Engineer: The target is the PTS EIIB type-3 domain of the lactose-specific PTS EIICB component from Lacticaseibacillus casei: EVDVLVLCAGGGTSGILANALNKLSKERGLKLSAAARAYGQDMDLIKDMNMVILAPQMESMKGNLKKITDKYGVKLVTTTGRQYIELTNNGDMALDFVESNL

The starting design is a 93-residue minibinder: SKLAKKTKKYVKKYKKHPDIKDYYKKVKKAVKNGEPDAAYVLLDFLMAVLMLVYKNGNKKDFEIVLDIFEDLIEFFATNSKKEIMKFLKEVVN

In silico complex, binder last:
């Protein structure tokens, strides 16, 4: 299974992205699961993930987060504001983004 | 500042929108209470505005708010907590 964690500032948009990925994964019978957390919340989950997607407002945390993801061999992917908005509004694009960055 | 005036303008423009007003309430509370994450709460508000104007096809406001959003990320990364809180109080009135 591909386990994806979306880290955000605390707003609902990371949940929208995670839900879009989960919905599409279920519809297509894929082995992909997504969760959303605010940065700092439940960060122990990172060790169990294949990928962390960092929301653009959290850019300043990229360096610290990379140290953690490198330690556990987890893929860290950052997003731009434009990209993140496109992903949250287009589930097929979000799935392609995950698959292309594995 | 020019960034503060522009940010205040677009906060004011969108703060009462049905899809946005709950995000604005969170910003007001965080700024009033001096919460350490208030800057991120404002960025969440702007992200909600970006989603709204994206879905509505308002390309002009999308590009403007996107520029504000990106400028604020840099501003919050490069300024003291005191300067950030002063900025937040200015734009959220």
């Amino acid at each position: 299974e591909v386990d994806v964690l979306v880290l955000c500032a605390g707003g609902g948009t990371s949940g929208i992205l995670a839900n879009a990925l989960n919905k599409l994964s279920k519809e297509r019978g894929l082995k992909l699961s997504a969760a959303a957390r605010a940065y700092g919340q439940d960060m122990d989950l990172i060790k169990d993930m294949n990928m962390v997607i960092l929301a653009p407002q959290m850019e300043s945390m990229k360096g610290n987060l990379k140290k953690i993801t490198d330690k556990y061999g987890v893929k860290l992917v950052t997003t731009t504001g434009r990209q993140y908005i496109e992903l949250t509004n287009n589930g097929d694009m979000a799935l392609d983004f995950v698959e292309s960055n594995l | 500042s020019k960034l503060a005036k522009k940010t205040k303008k677009y906060v004011k423009k969108y703060k009462k929108h049905p899809d946005i007003k709950d995000y604005y309430k969170k910003v007001k509370k965080a700024v009033k209470n001096g919460e350490p994450d208030a800057a991120y709460v404002l960025l969440d508000f702007l992200m909600a505005v970006l989603m709204l104007v994206y879905k509505n096809g308002n390309k002009k406001d999308f590009e403007i708010v996107l520029d504000i959003f990106e400028d604020l990320i840099e501003f919050f990364a490069t300024n003291s907590k005191k300067e950030i809180m002063k900025f937040l109080k200015e734009v959220v009135n």

How does it sit?

Analyst: Every structure here, and every gain, loss or tie, is computed rather than measured. The binder docks through helices 3 and 4. On helix 3, D44 hydrogen-bonds to target Q57 and the G11 backbone, while M47, L50, M51 and Y54 gather around target I85. On helix 4, E63 forms a salt bridge with target R82.

Engineer: Is it correct to say that F45Y, K55Q and F62Y together outperform the start?

Analyst: Yes, they are predicted to, and they carry forward. Q55 on helix 3 hydrogen-bonds to target N89, which lysine only rested against. Y62 keeps the old ring's contact with target I85, and position 45 still has no steady contact. The new bond may help, but no edit is isolated.

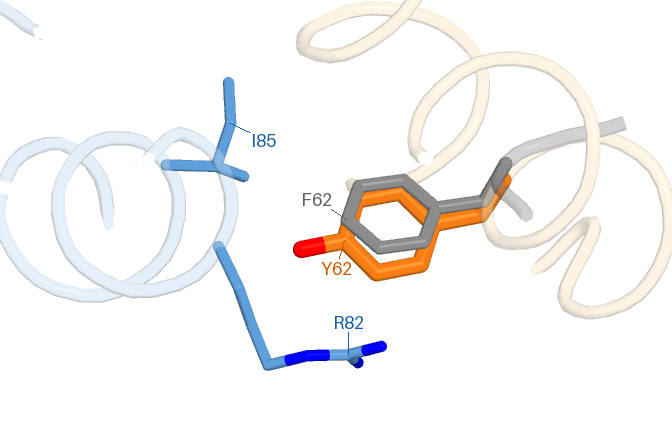
F62Y beside target R82 and I85, with the old side chain gray, the new one orange and target residues blue. The close-ups each come from a single predicted structure, whose polar contacts are dashed; the text goes by what most predictions agree on, which may be fewer bonds.

Engineer: Does adding Y40M, M51Q and Y62G make it hold the target more tightly?

Analyst: Seemingly not; its modelled grip stays similar, so the edits are dropped. The pose shifts, and position 40 on helix 3 trades target M58 and S60 for Q57. Q51 hydrogen-bonds to the target T13 backbone, while G62, lacking a side chain, loses target I85. Gains and losses may cancel.

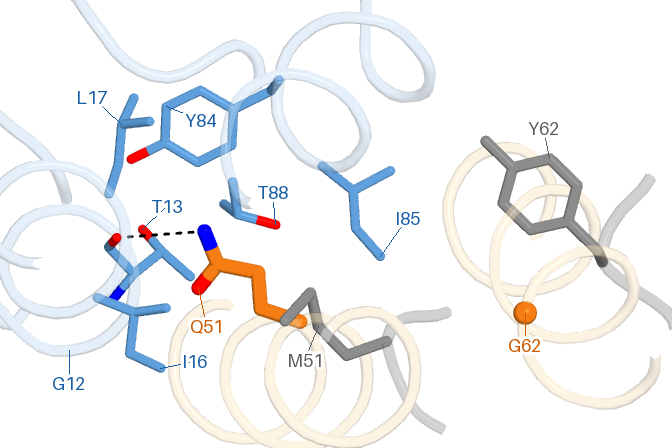
M51Q and Y62G with target T13, I16, I85 and T88.

Engineer: Will Y10Q and Y54A let the binder engage more strongly?

Analyst: Yes, more strongly by prediction, and both are kept. Position 10 on helix 1 has no steady contact either way. Y54 lay against target I85 and N89 and hydrogen-bonded to N90; alanine only grazes the first two. The pose shifts, and binder D44 gains contact with target C8 and a bond to the G10 backbone. Removing the bulky ring may let helix 3 settle against that loop.

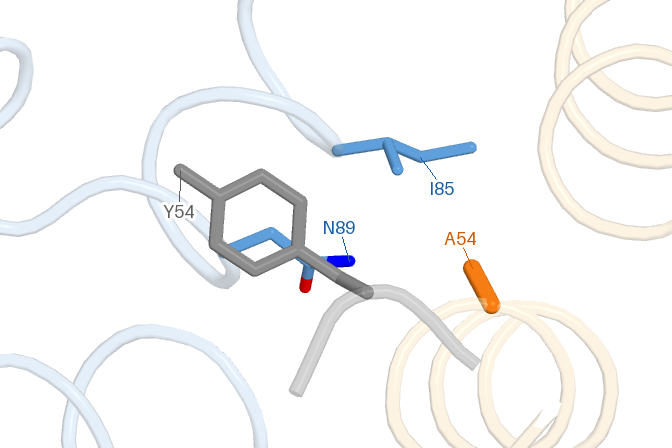
Y54A near target I85 and N89, with the old binder laid onto the new pose.

Engineer: Determine whether binding rises after D44H, L66Y and F69S.

Analyst: No, predicted binding falls sharply, and no reliable pose emerges. D44 hydrogen-bonded to the target backbone from G10 through T13, an arrangement suited to a small, negative carboxylate. Histidine probably cannot match it, though the other edits also alter helix 4's packing around target I85.

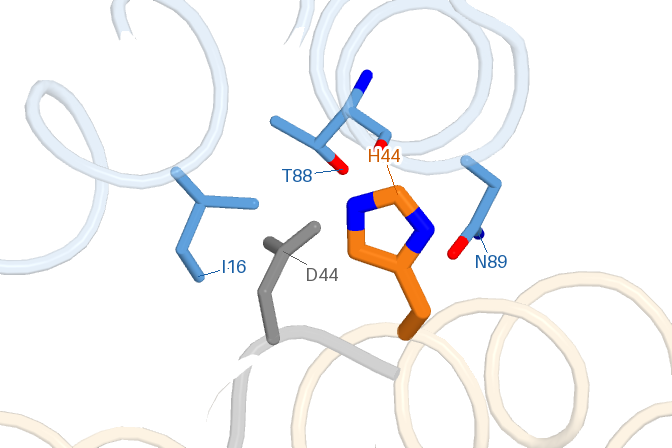
D44H with target I16, T88 and N89, the old binder overlaid on the new pose.

Engineer: Would Y62N with F69K be considered affinity-maturing?

Analyst: No, the pair badly erodes predicted affinity and leaves the docking uncertain. Y62 touched target I85 and N89, and F69 covered target G81, Y84 and I85. Since glycine was tolerated at 62 earlier, placing a charge on F69's largely nonpolar patch is the likelier problem.

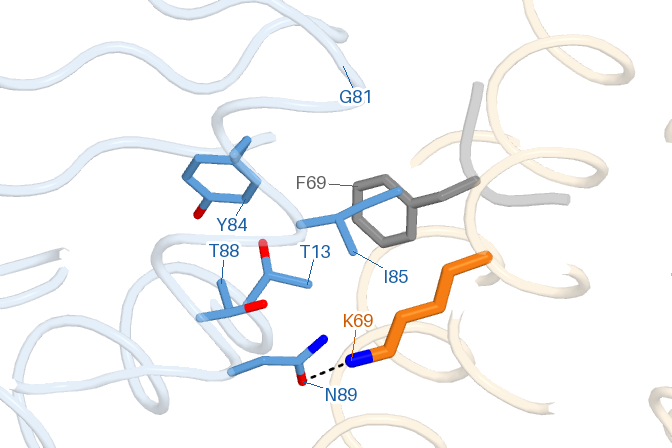
F69K with target T13, G81, Y84 and I85.

Engineer: Do Y40M, D44W and L66V compromise binding relative to the best design so far?

Analyst: Yes, severely, in the prediction. W44 leans on target A9 and Q57 but makes none of aspartate's hydrogen bonds. Position 40 had little contact to lose, and V66 still reaches target R82 and I85, so the lost bonds are the main suspect.

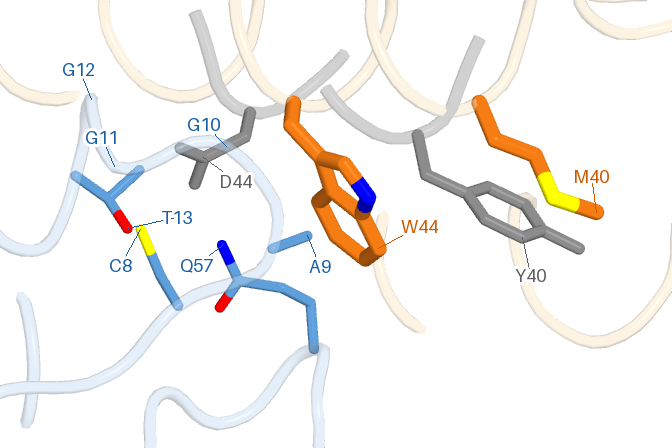
D44W and Y40M with target C8 through T13 and Q57.

Engineer: Is it correct that the M47S, M51E and Q55V variant outperforms the best design so far?

Analyst: No, it is predicted to underperform by far, with no dependable pose. M47 and Q55 touched the target only lightly, but M51 nestled among target T13, I16, Y84 and T88. Burying a negative charge there is plausibly costly, although the three effects cannot be separated.

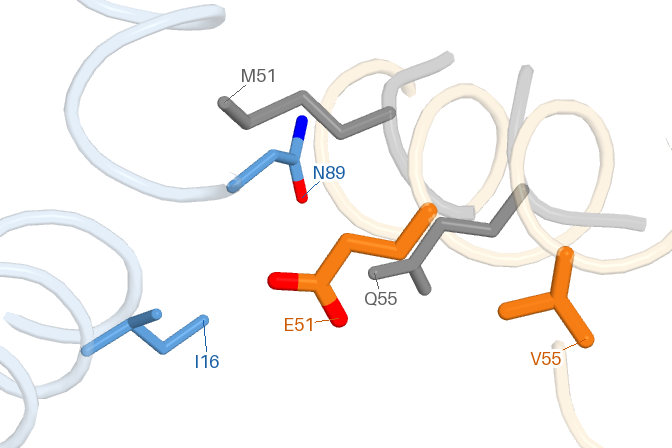
M51E and Q55V with target I16 and N89, the old binder overlaid on the new pose.

Engineer: Does the I73W and F76S variant hold on more tightly?

Analyst: Seemingly not; its computed grip loosens greatly. On helix 4, W73 keeps isoleucine's contact with target P56 and adds Q57 and G81, while S76 gives up most of the ring's packing against target A9 and Q57. Binder D44 also loses its bond to target Q57. Tryptophan's bulk may disturb neighboring contacts.

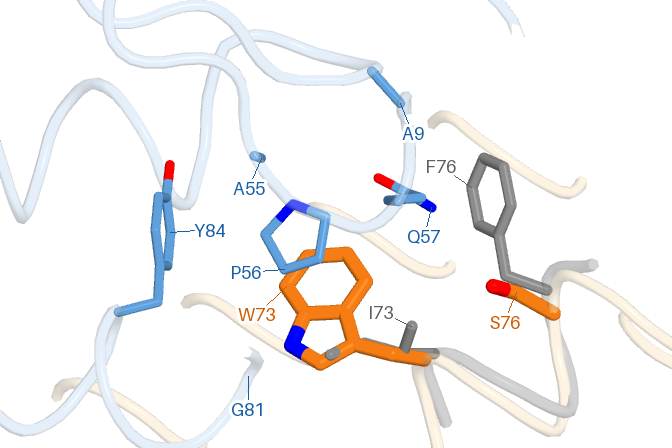
I73W and F76S with target A9, P56, Q57 and G81.

Engineer: Will V65I and L66W strengthen engagement?

Analyst: No, it is expected to be far weaker, and the binder has no convincing placement. V65 only brushed target I85, whereas L66 sat against target R82 and I85. Tryptophan may be too large there, which would also fit the round containing L66Y.

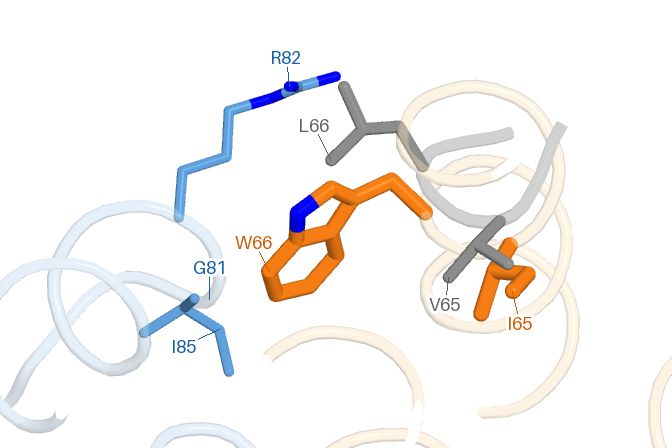
L66W and V65I with target G81, R82 and I85, the old binder overlaid on the new pose.

Engineer: Determine whether binding rises after K15E, N56H and L66I.

Analyst: Yes, predicted binding rises slightly, making these the first edits kept since Y10Q and Y54A. Positions 15 on helix 1 and 56 on helix 3 make no steady contact before or after. I66 retains leucine's packing against target R82 and I85, and binder F69 gains target T13. The contacts do not reveal which edit helps.

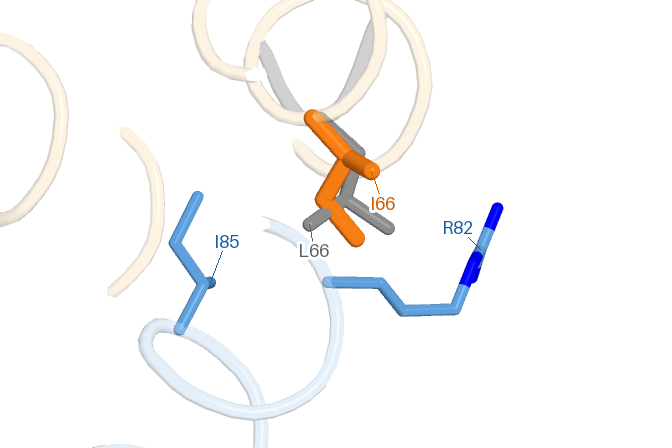
L66I beside target R82 and I85.

Engineer: Would Q55R with Y62K mature affinity?

Analyst: No, modelled affinity stays flat, and neither is kept. R55 turns glancing contacts into a hydrogen bond with the target T88 backbone and packing against N89. K62 loses the ring's hold on target I85 and only skims E86 and N89, perhaps offsetting that gain.

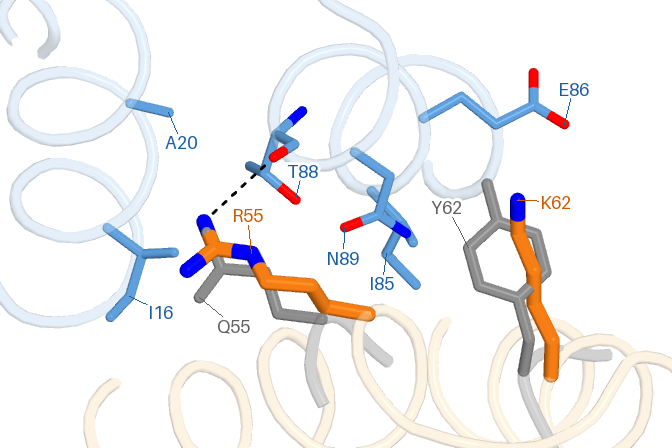
Q55R and Y62K with target I85, E86, T88 and N89.

Engineer: Do A4V, Y40I and F76N compromise binding?

Analyst: No, the variant is predicted to match the best design so far, which stays unchanged. Position 4 on helix 1 has no steady contact, and position 40 still grazes target A9. N76 loses the packing against target A9 and Q57 much as serine did, suggesting that I73W was the larger problem in that earlier round.

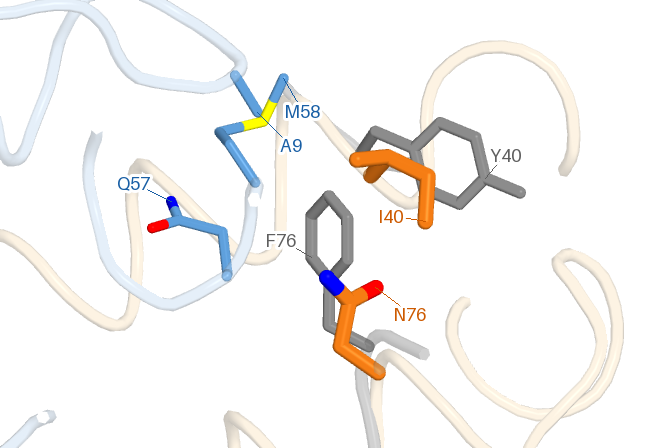
F76N and Y40I with target A9, Q57 and M58.

Engineer: Is it correct to say that M51V, F69T and E70I give a stronger binder?

Analyst: No, it underperforms in the prediction. The shorter V51 touches target I16 and T88 but loses T13 and Y84. T69 keeps only target I85 from the ring's broad patch. On the same helix, I70 cannot make glutamate's hydrogen bonds to the target G81 and R82 backbone. Any of these losses could contribute.

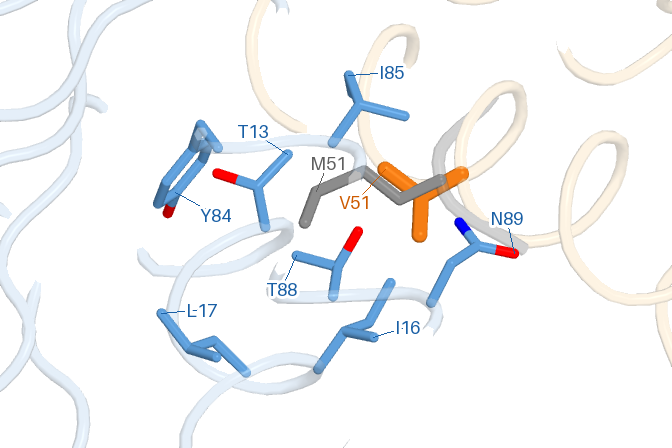
M51V with target T13, I16, Y84 and T88.

Engineer: Does the D44M, A54Y and Y62Q variant grip more tightly?

Analyst: Seemingly not; its predicted grip is far looser, with no trustworthy pose. Methionine cannot reproduce D44's hydrogen bonds, Y54 restores bulk near target I85 and N89, and Q62 removes a ring from those same residues. The result fits the other replacements of D44, though none was made alone.

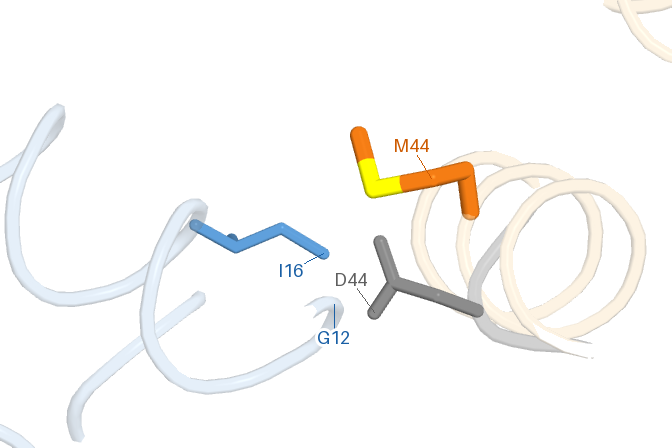
D44M with target G12 and I16, the old binder overlaid on the new pose.

Engineer: Which design is best overall?

Analyst: The one carrying Y10Q, K15E, F45Y, Y54A, K55Q, N56H, F62Y and L66I. It is predicted to bind far better than the start, with a confidently modelled interface: SKLAKKTKKQVKKYEKHPDIKDYYKKVKKAVKNGEPDAAYVLLDYLMAVLMLVAQHGNKKDYEIVIDIFEDLIEFFATNSKKEIMKFLKEVVN

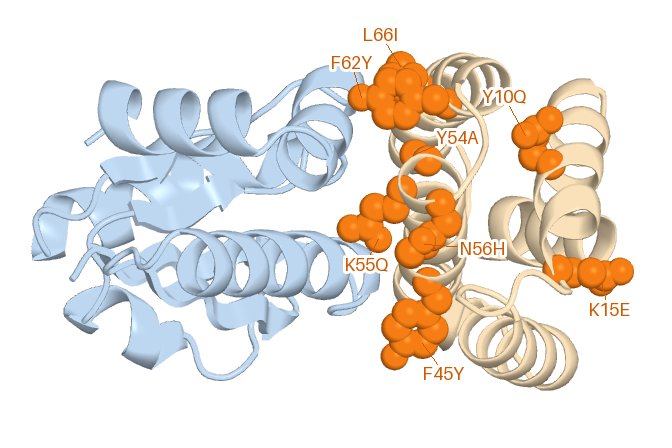
The final complex, with the target pale blue, the binder pale orange and side chains that differ from the start as orange spheres.

Engineer: What does this target want from a binder?

Analyst: The predictions favor aspartate at binder position 44, hydrogen-bonding to target Q57 and the backbone from G10 through T13. They also favor nonpolar cover over target T13, I16, Y84 and I85, supplied by a long side chain such as methionine at 51, phenylalanine at 69, and isoleucine or leucine at 66. Binder E70 bonds to the target backbone, and E63, never varied, pairs with target R82. A small residue at 54 accompanies the preferred pose, while 40, 62 and 76 appear more forgiving.

Because edits came in groups, the cautions are inferences: avoid replacing D44, putting charge at 51 or 69, or crowding 66 and 73 with large rings.